An arginine juts from a strand of our target, an FeS cluster biogenesis domain-containing protein from the Bacteroidota/Chlorobiota group. An 85-residue minibinder meets it with acidic side chains on a helix, while the binder's strands lie against a more hydrophobic surface nearby.

Target: MNKFLPLEITSLALQEIKNIKQNKGIPAEYALRIGIRGGGCSASYLIGFDKPKPSDETYEIEDLQILIDKKHLMYLIDLQVDFEETSEGRGFTFTKKTK

Starting binder: QLNLPPDPTIEDVQNAIMDKVEKVEANGTPEEVRQVAEDLAEEAKRQAKEQGLKAIIDLSFRPVGDGLRPQIVMLALVPLSPEDQ

In silico complex, binder last:
């Protein structure tokens, strides 16, 4: 039984992540890492490819392996990772759902 | 200006770049923010290569109010291959 991913990755973001992995020649053993940096009033998210570490919790969605360091998990719950593409720019967006 | 530690992680690269970009973002023009972010990304790639690593660092820039917000779109450190040399 697969673990339930504590955050949402939209279909558009997932496709872009897969495209980047293929287009940049990221080795097959690398997985998507989602993390968080900073403290206090300002935090920023990390998205990239990395190999598993012992401290990681591992998830899978549509054959994509996802790594989240256990120490980051509580800060990533209910995050939505989306991808925006406009004439003015392209990038991932990170939206934390609040009540 | 950039100082990657030995055997860097992707967190090390992100921290090194963004700690400096955030200072320019607060006080700089959009063109200064863009230039600093691009220069730091290139320097990180050079330092990674000196350690036998290929750094994949994709940047994007989004307008935010009157300013410009850099984002590292994708980050990876992979071993250099013969084709990368």
């Amino acid at each position: 039984m697969n673990k339930f991913l504590p955050l949402e990755i939209t279909s558009l973001a997932l496709q872009e992540i897969k495209n980047i992995k293929q287009n940049k020649g990221i080795p097959a053993e690398y997985a998507l890492r989602i993390g968080i940096r900073g403290g206090g009033c300002s935090a920023s998210y990390l998205i990239g490819f990395d190999k598993p570490k012992p401290s990681d919790e591992t998830y899978e969605i549509e054959d994509l392996q996802i790594l989240i360091d256990k120490k980051h998990l509580m800060y990533l719950i209910d995050l939505q990772v989306d991808f925006e593409e406009t004439s003015e720019g392209r990038g991932f967006t990170f939206t934390k759902k609040t009540k | 200006q950039l100082n990657l530690p030995p055997d860097p992680t992707i967190e090390d690269v992100q921290n090194a770049i963004m700690d400096k970009v955030e200072k320019v973002e607060a006080n700089g023009t959009p063109e200064e923010v863009r230039q600093v972010a691009e220069d730091l990304a290139e320097e990180a790639k050079r330092q990674a290569k000196e350690q036998g690593l290929k750094a994949i660092i994709d940047l994007s820039f989004r307008p935010v109010g009157d300013g410009l917000r850099p984002q590292i779109v994708m980050l990876a450190l992979v071993p250099l291959s013969p084709e990368d040399q």

That arginine is the target's Arg37. Every structure and outcome here is computed, not measured. Each round swaps binder residues in the baseline, the best design so far.

Round one tries I56D on the binder's first strand, where Ile56 rests against target Lys24. Computed binding goes down. The aspartate forms a salt bridge with the lysine, but that apparently cannot replace a hydrophobic side chain, and binder Leu77 loses its backbone hydrogen bond to target Tyr30.

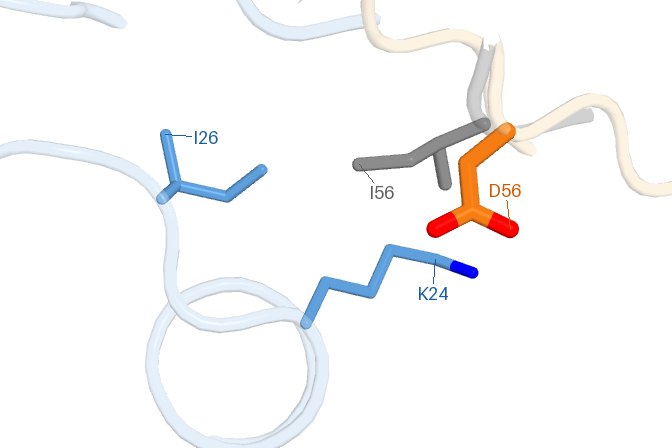
I56D beside Lys24 and Ile26, with the old side chain gray, the new one orange and target residues blue. Here and below, any dashes link polar atoms that lie close in one sampled model; the text goes by what most predictions agree on, which may be fewer bonds.

Round two pairs R62K and V78I, one on each strand. Arg62 forms a salt bridge with target Glu84, and Val78 touches target Pro27 and Tyr30. The ranking hardly moves, so neither swap stays. Isoleucine keeps valine's partners, while lysine finds no lasting contact, suggesting that the bridge is dispensable.

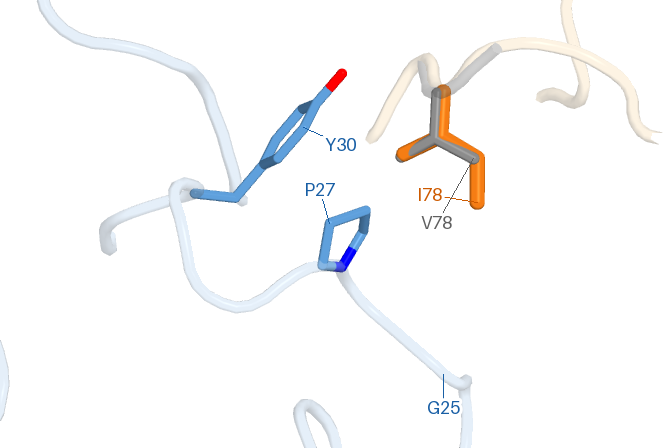
V78I near target Gly25, Pro27 and Tyr30.

Round three combines E11M in the helix with L77P in the second strand. Glu11 grazes target Leu46 and Lys53, and Leu77's backbone bonds to target Tyr30. The design ranks far worse. Met11 reaches target Arg37, but Pro77 loses the bond. Proline lacks a backbone NH and fits strands poorly, making it the likelier culprit, though neither swap is tested alone.

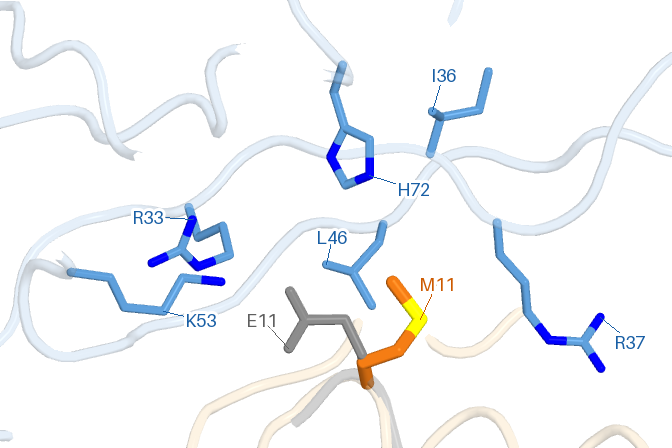
E11M among target Arg33, Arg37, Leu46 and Lys53.

Round four makes Q14F in the helix. Gln14 lies against target Arg37 and Leu46 and hydrogen-bonds to the backbone of Tyr45. Computed binding goes up, and Phe14 joins the baseline. Its ring covers target Arg37, Ser44, Tyr45 and Leu46, and that broader packing probably outweighs the lost bond.

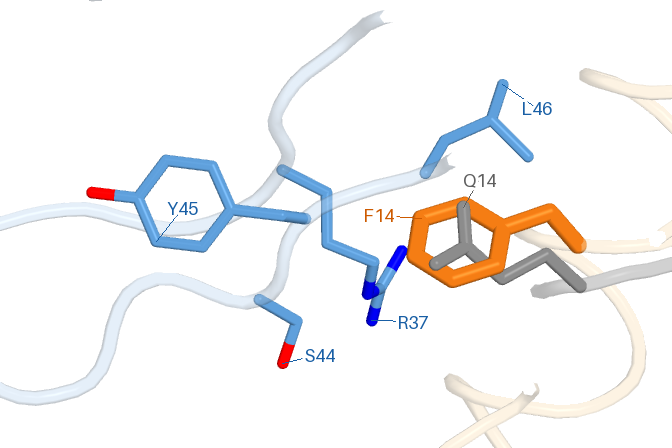
Q14F with target Arg37, Ser44, Tyr45 and Leu46.

Round five brings P63R and A76T. On the first strand, Pro63 leans on target Glu88; on the second, Ala76 brushes target Ile26 and Phe49. Predicted binding holds level, and the baseline stands. Arg63 makes a salt bridge with Glu88, and Thr76 adds packing and a bond to Phe49's backbone. Binder Met74 loses touch with target Phe92, which may offset those gains.

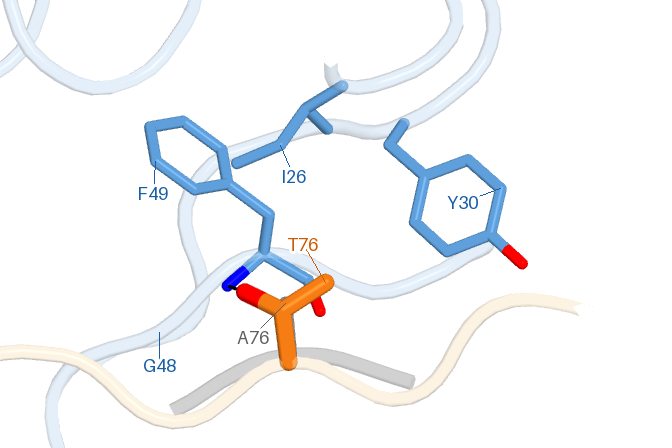
A76T near target Ile26, Tyr30, Gly48 and Phe49.

Round six retries P63R, beside target Glu88, with Q71H. Gln71, on the second strand, bonds to the backbone of target Phe92. The design ranks about the same and is set aside. Arg63 only skims Glu88 and His71 has no consistent partner, so the old contacts seem to contribute little.

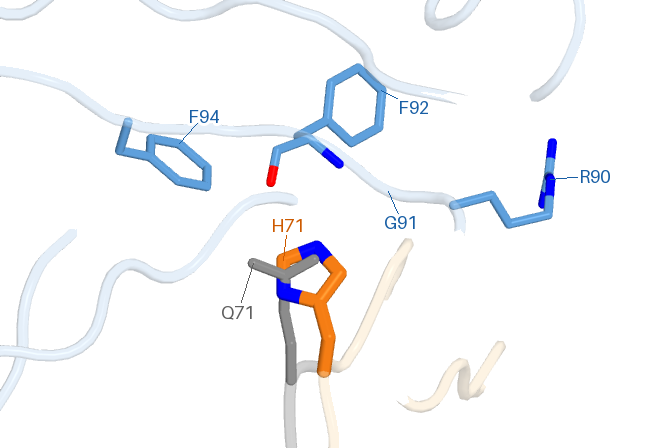
Q71H near target Arg90, Gly91, Phe92 and Phe94.

Round seven introduces M18W and A76F. The helix's Met18 sits against target Arg37, while Ala76 lightly meets target Ile26 and Phe49. Computed binding drops sharply. Trp18 adds a hydrogen bond to target Ser44 and Phe76 reaches target Lys24, but binder Ile56 and Asp58 both lose that lysine. One or both rings may be too bulky, displacing existing contacts.

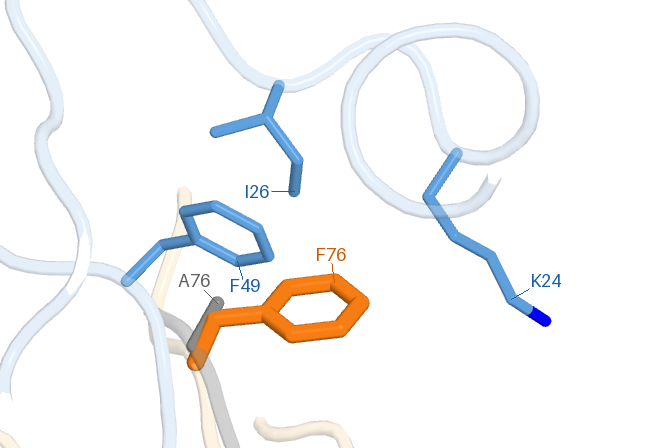
A76F with target Lys24, Ile26 and Phe49.

Round eight tests D58Q on the first strand, where Asp58 forms a salt bridge with target Lys24. The swap is predicted to impair binding. Neutral glutamine only grazes target Ile20 and Lys24, so the charge pair appears useful in this baseline.

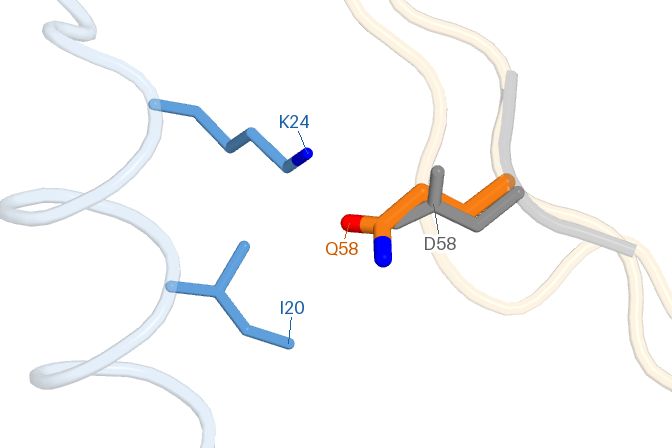
D58Q beside target Ile20 and Lys24.

Round nine combines F14Q with P70L. Phe14 covers the target patch between Arg37 and Leu46, while Pro70, on the second strand, has no regular partner. The pair ranks worse. Gln14 gives up target Ser44 and Tyr45, and Leu70 scarcely reaches Ser44. Given round four, losing the ring is the likely cause.

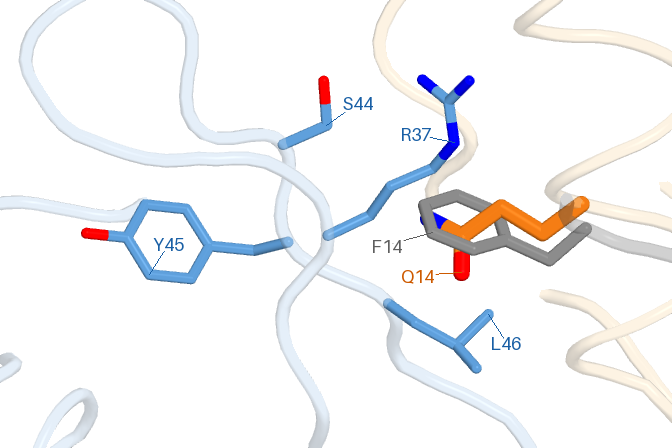
F14Q with target Arg37, Ser44, Tyr45 and Leu46.

Round ten swaps neighbors, Q71H and I72A. Gln71 bonds to the backbone of target Phe92, and Ile72 just brushes target Ile47. Computed binding goes up, and both enter the baseline. His71 now pairs backbones with target Tyr45, packs against Tyr45, Thr93 and Phe94, and bonds to Phe94's backbone. Ala72 nestles against target Phe92 and Phe94, while binder Asp58 loses its salt bridge. Histidine made none of these contacts in round six, so a smaller neighbor may let the strand settle differently, though I72A is never tested alone.

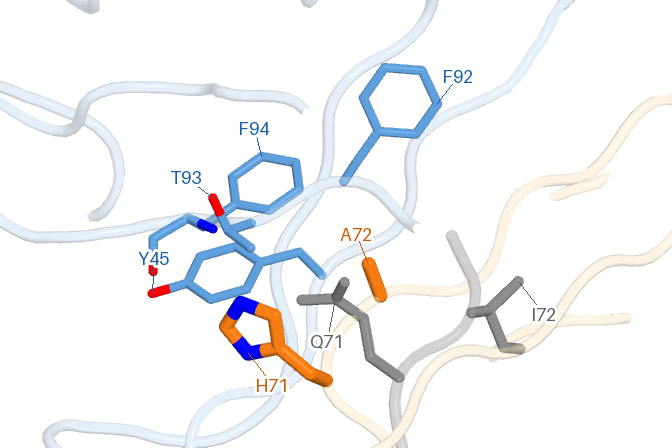
Q71H and I72A, with the old binder overlaid on the new pose, by target Tyr45, Phe92, Thr93 and Phe94.

Round eleven tries A72G, where alanine's methyl meets target Phe92 and Phe94. This ranks worse. Glycine makes only faint contact with target Tyr45 and Phe94, and binder Met18 slips off target Ser44. The methyl probably fills a small space, and glycine may also loosen the strand.

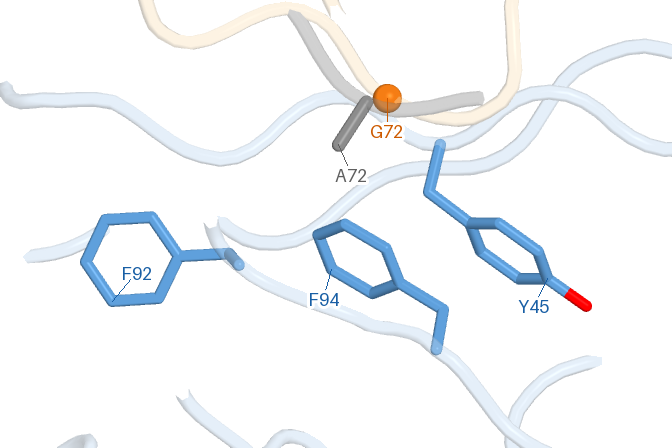
A72G near target Tyr45, Phe92 and Phe94.

Round twelve makes M18Q, where methionine lies across target Arg37 and Ser44. Computed binding goes down. Glutamine keeps Arg37 and hydrogen-bonds to Ser44, but as at binder position 14, a polar bond seems a poor substitute for nonpolar packing.

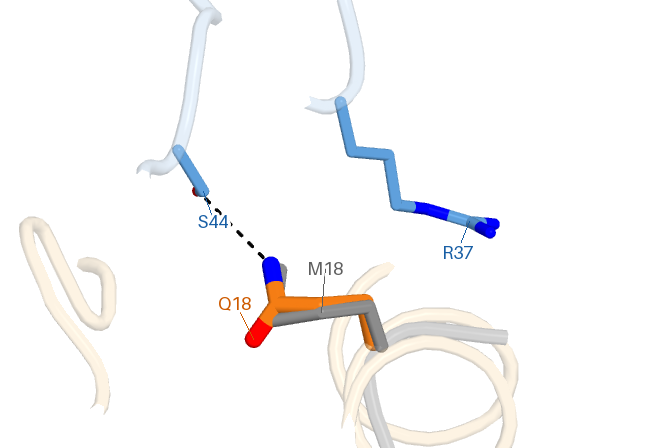
M18Q beside target Arg37 and Ser44.

Round thirteen joins D58Q and P70L. Asp58 now has no lasting target contact, and Pro70's backbone bonds to target Ser44. The pair is predicted to improve binding and is carried forward. Leu70 keeps that bond, and Gln58 brushes target Ile20 and Phe92. Binder Ser60 gains contact with target Gly91 and a bond to Phe92's backbone. Unlike in round eight, there is no salt bridge to lose, which may explain the difference, but neither swap can claim the gain alone.

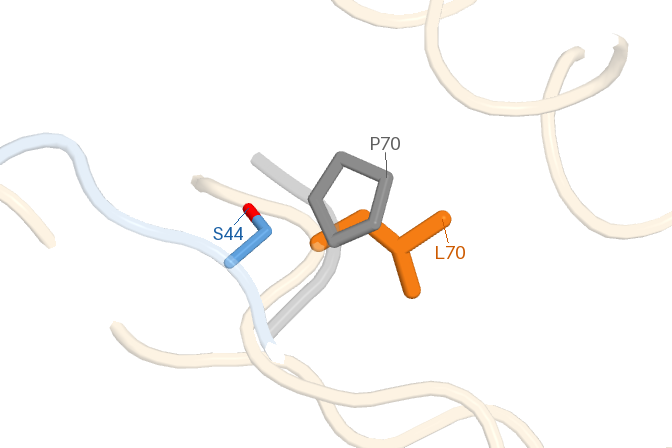
P70L beside target Ser44.

Round fourteen combines A76T and V78I. Ala76 touches target Ile26 and Phe49, and Val78 touches target Ile26 and Pro27. The ranking is essentially unchanged, so the baseline stays. Ile78 trades Ile26 for target Tyr30. Thr76 bonds to Phe49's backbone while binder Leu75 loses its own bond there, perhaps an even exchange.

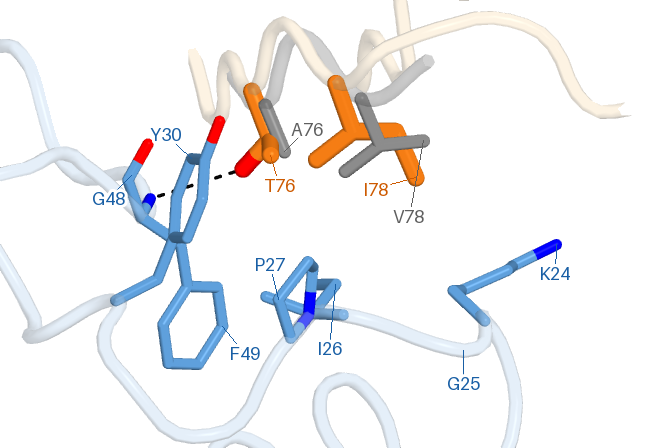
A76T and V78I near target Ile26, Pro27, Tyr30 and Phe49.

Round fifteen tests R62K alone, with Arg62 now skimming target Thr93, Phe94 and Thr95. Computed binding stays about level, and arginine remains. Lysine rests on Thr93, but this position seems to accept either long, positive side chain.

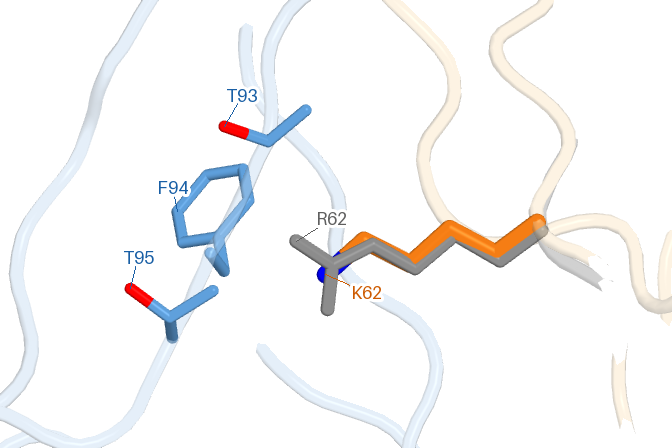
R62K near target Thr93, Phe94 and Thr95.

Round sixteen pairs N15D with A72E. The helix's Asn15 hydrogen-bonds to target Arg37, and Ala72 sits against target Phe94. The design ranks worse. Asp15 forms a salt bridge with Arg37, Glu72 presses against target Ile47 and Phe94, and binder Ser60 loses its recent contacts. A charge among hydrophobic residues plausibly costs more than the bridge returns, though the effects are not separated.

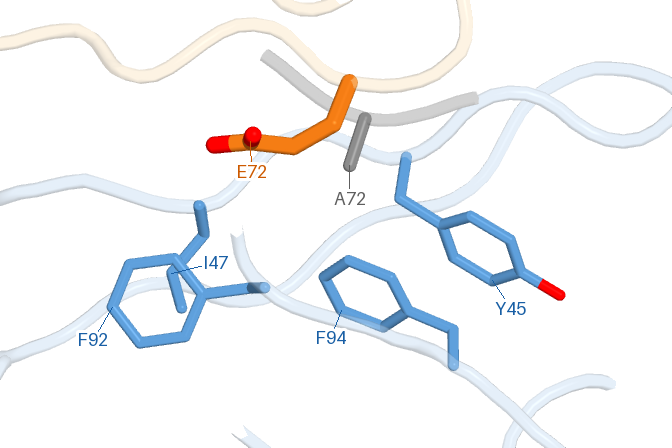
A72E among target Tyr45, Ile47, Phe92 and Phe94.

The best design is round thirteen's, carrying Q14F, D58Q, P70L, Q71H and I72A. It ranks far better than the start, and its interface is predicted with confidence.

Final binder: QLNLPPDPTIEDVFNAIMDKVEKVEANGTPEEVRQVAEDLAEEAKRQAKEQGLKAIIQLSFRPVGDGLRLHAVMLALVPLSPEDQ

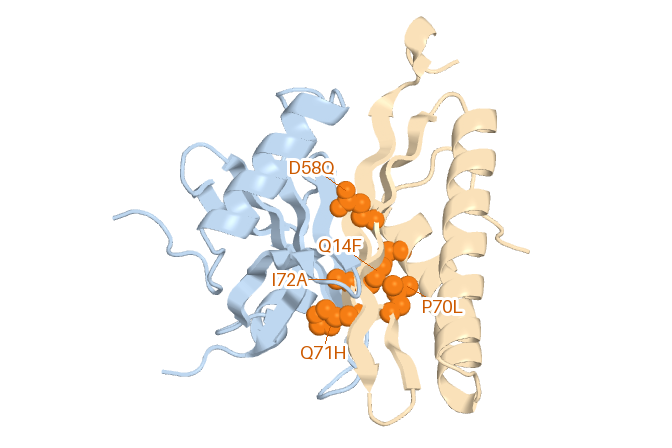
The final complex, with the target pale blue, the binder pale orange and changed side chains as orange spheres.

For this target, the predictions favor a binder that pairs a strand with the target's own and packs a helix alongside. Binder residues 71, 73 and 75 make backbone bonds along target Tyr45, Ile47 and Phe49, while binder Met74 meets target Ile20, Ile47 and Phe92. Histidine at binder position 71 is favored together with alanine at 72, as is glutamine at 58 with leucine at 70. Position 56 prefers isoleucine to aspartate.

On the helix, Ile10 packs near target Leu46, and the predictions favor an aromatic ring at 14 and a flexible, nonpolar methionine at 18. Both lie against target Arg37, whose charged tip is met by binder Asn15, Asp19 and Glu22.

The predictions argue against glycine at binder position 72 and glutamine at 14 or 18. Less certainly, because the swaps came in pairs, they discourage a charge at 72, proline at 77 and bulky rings at 18 and 76. Throughout, they tend to reward snug packing more than an extra salt bridge.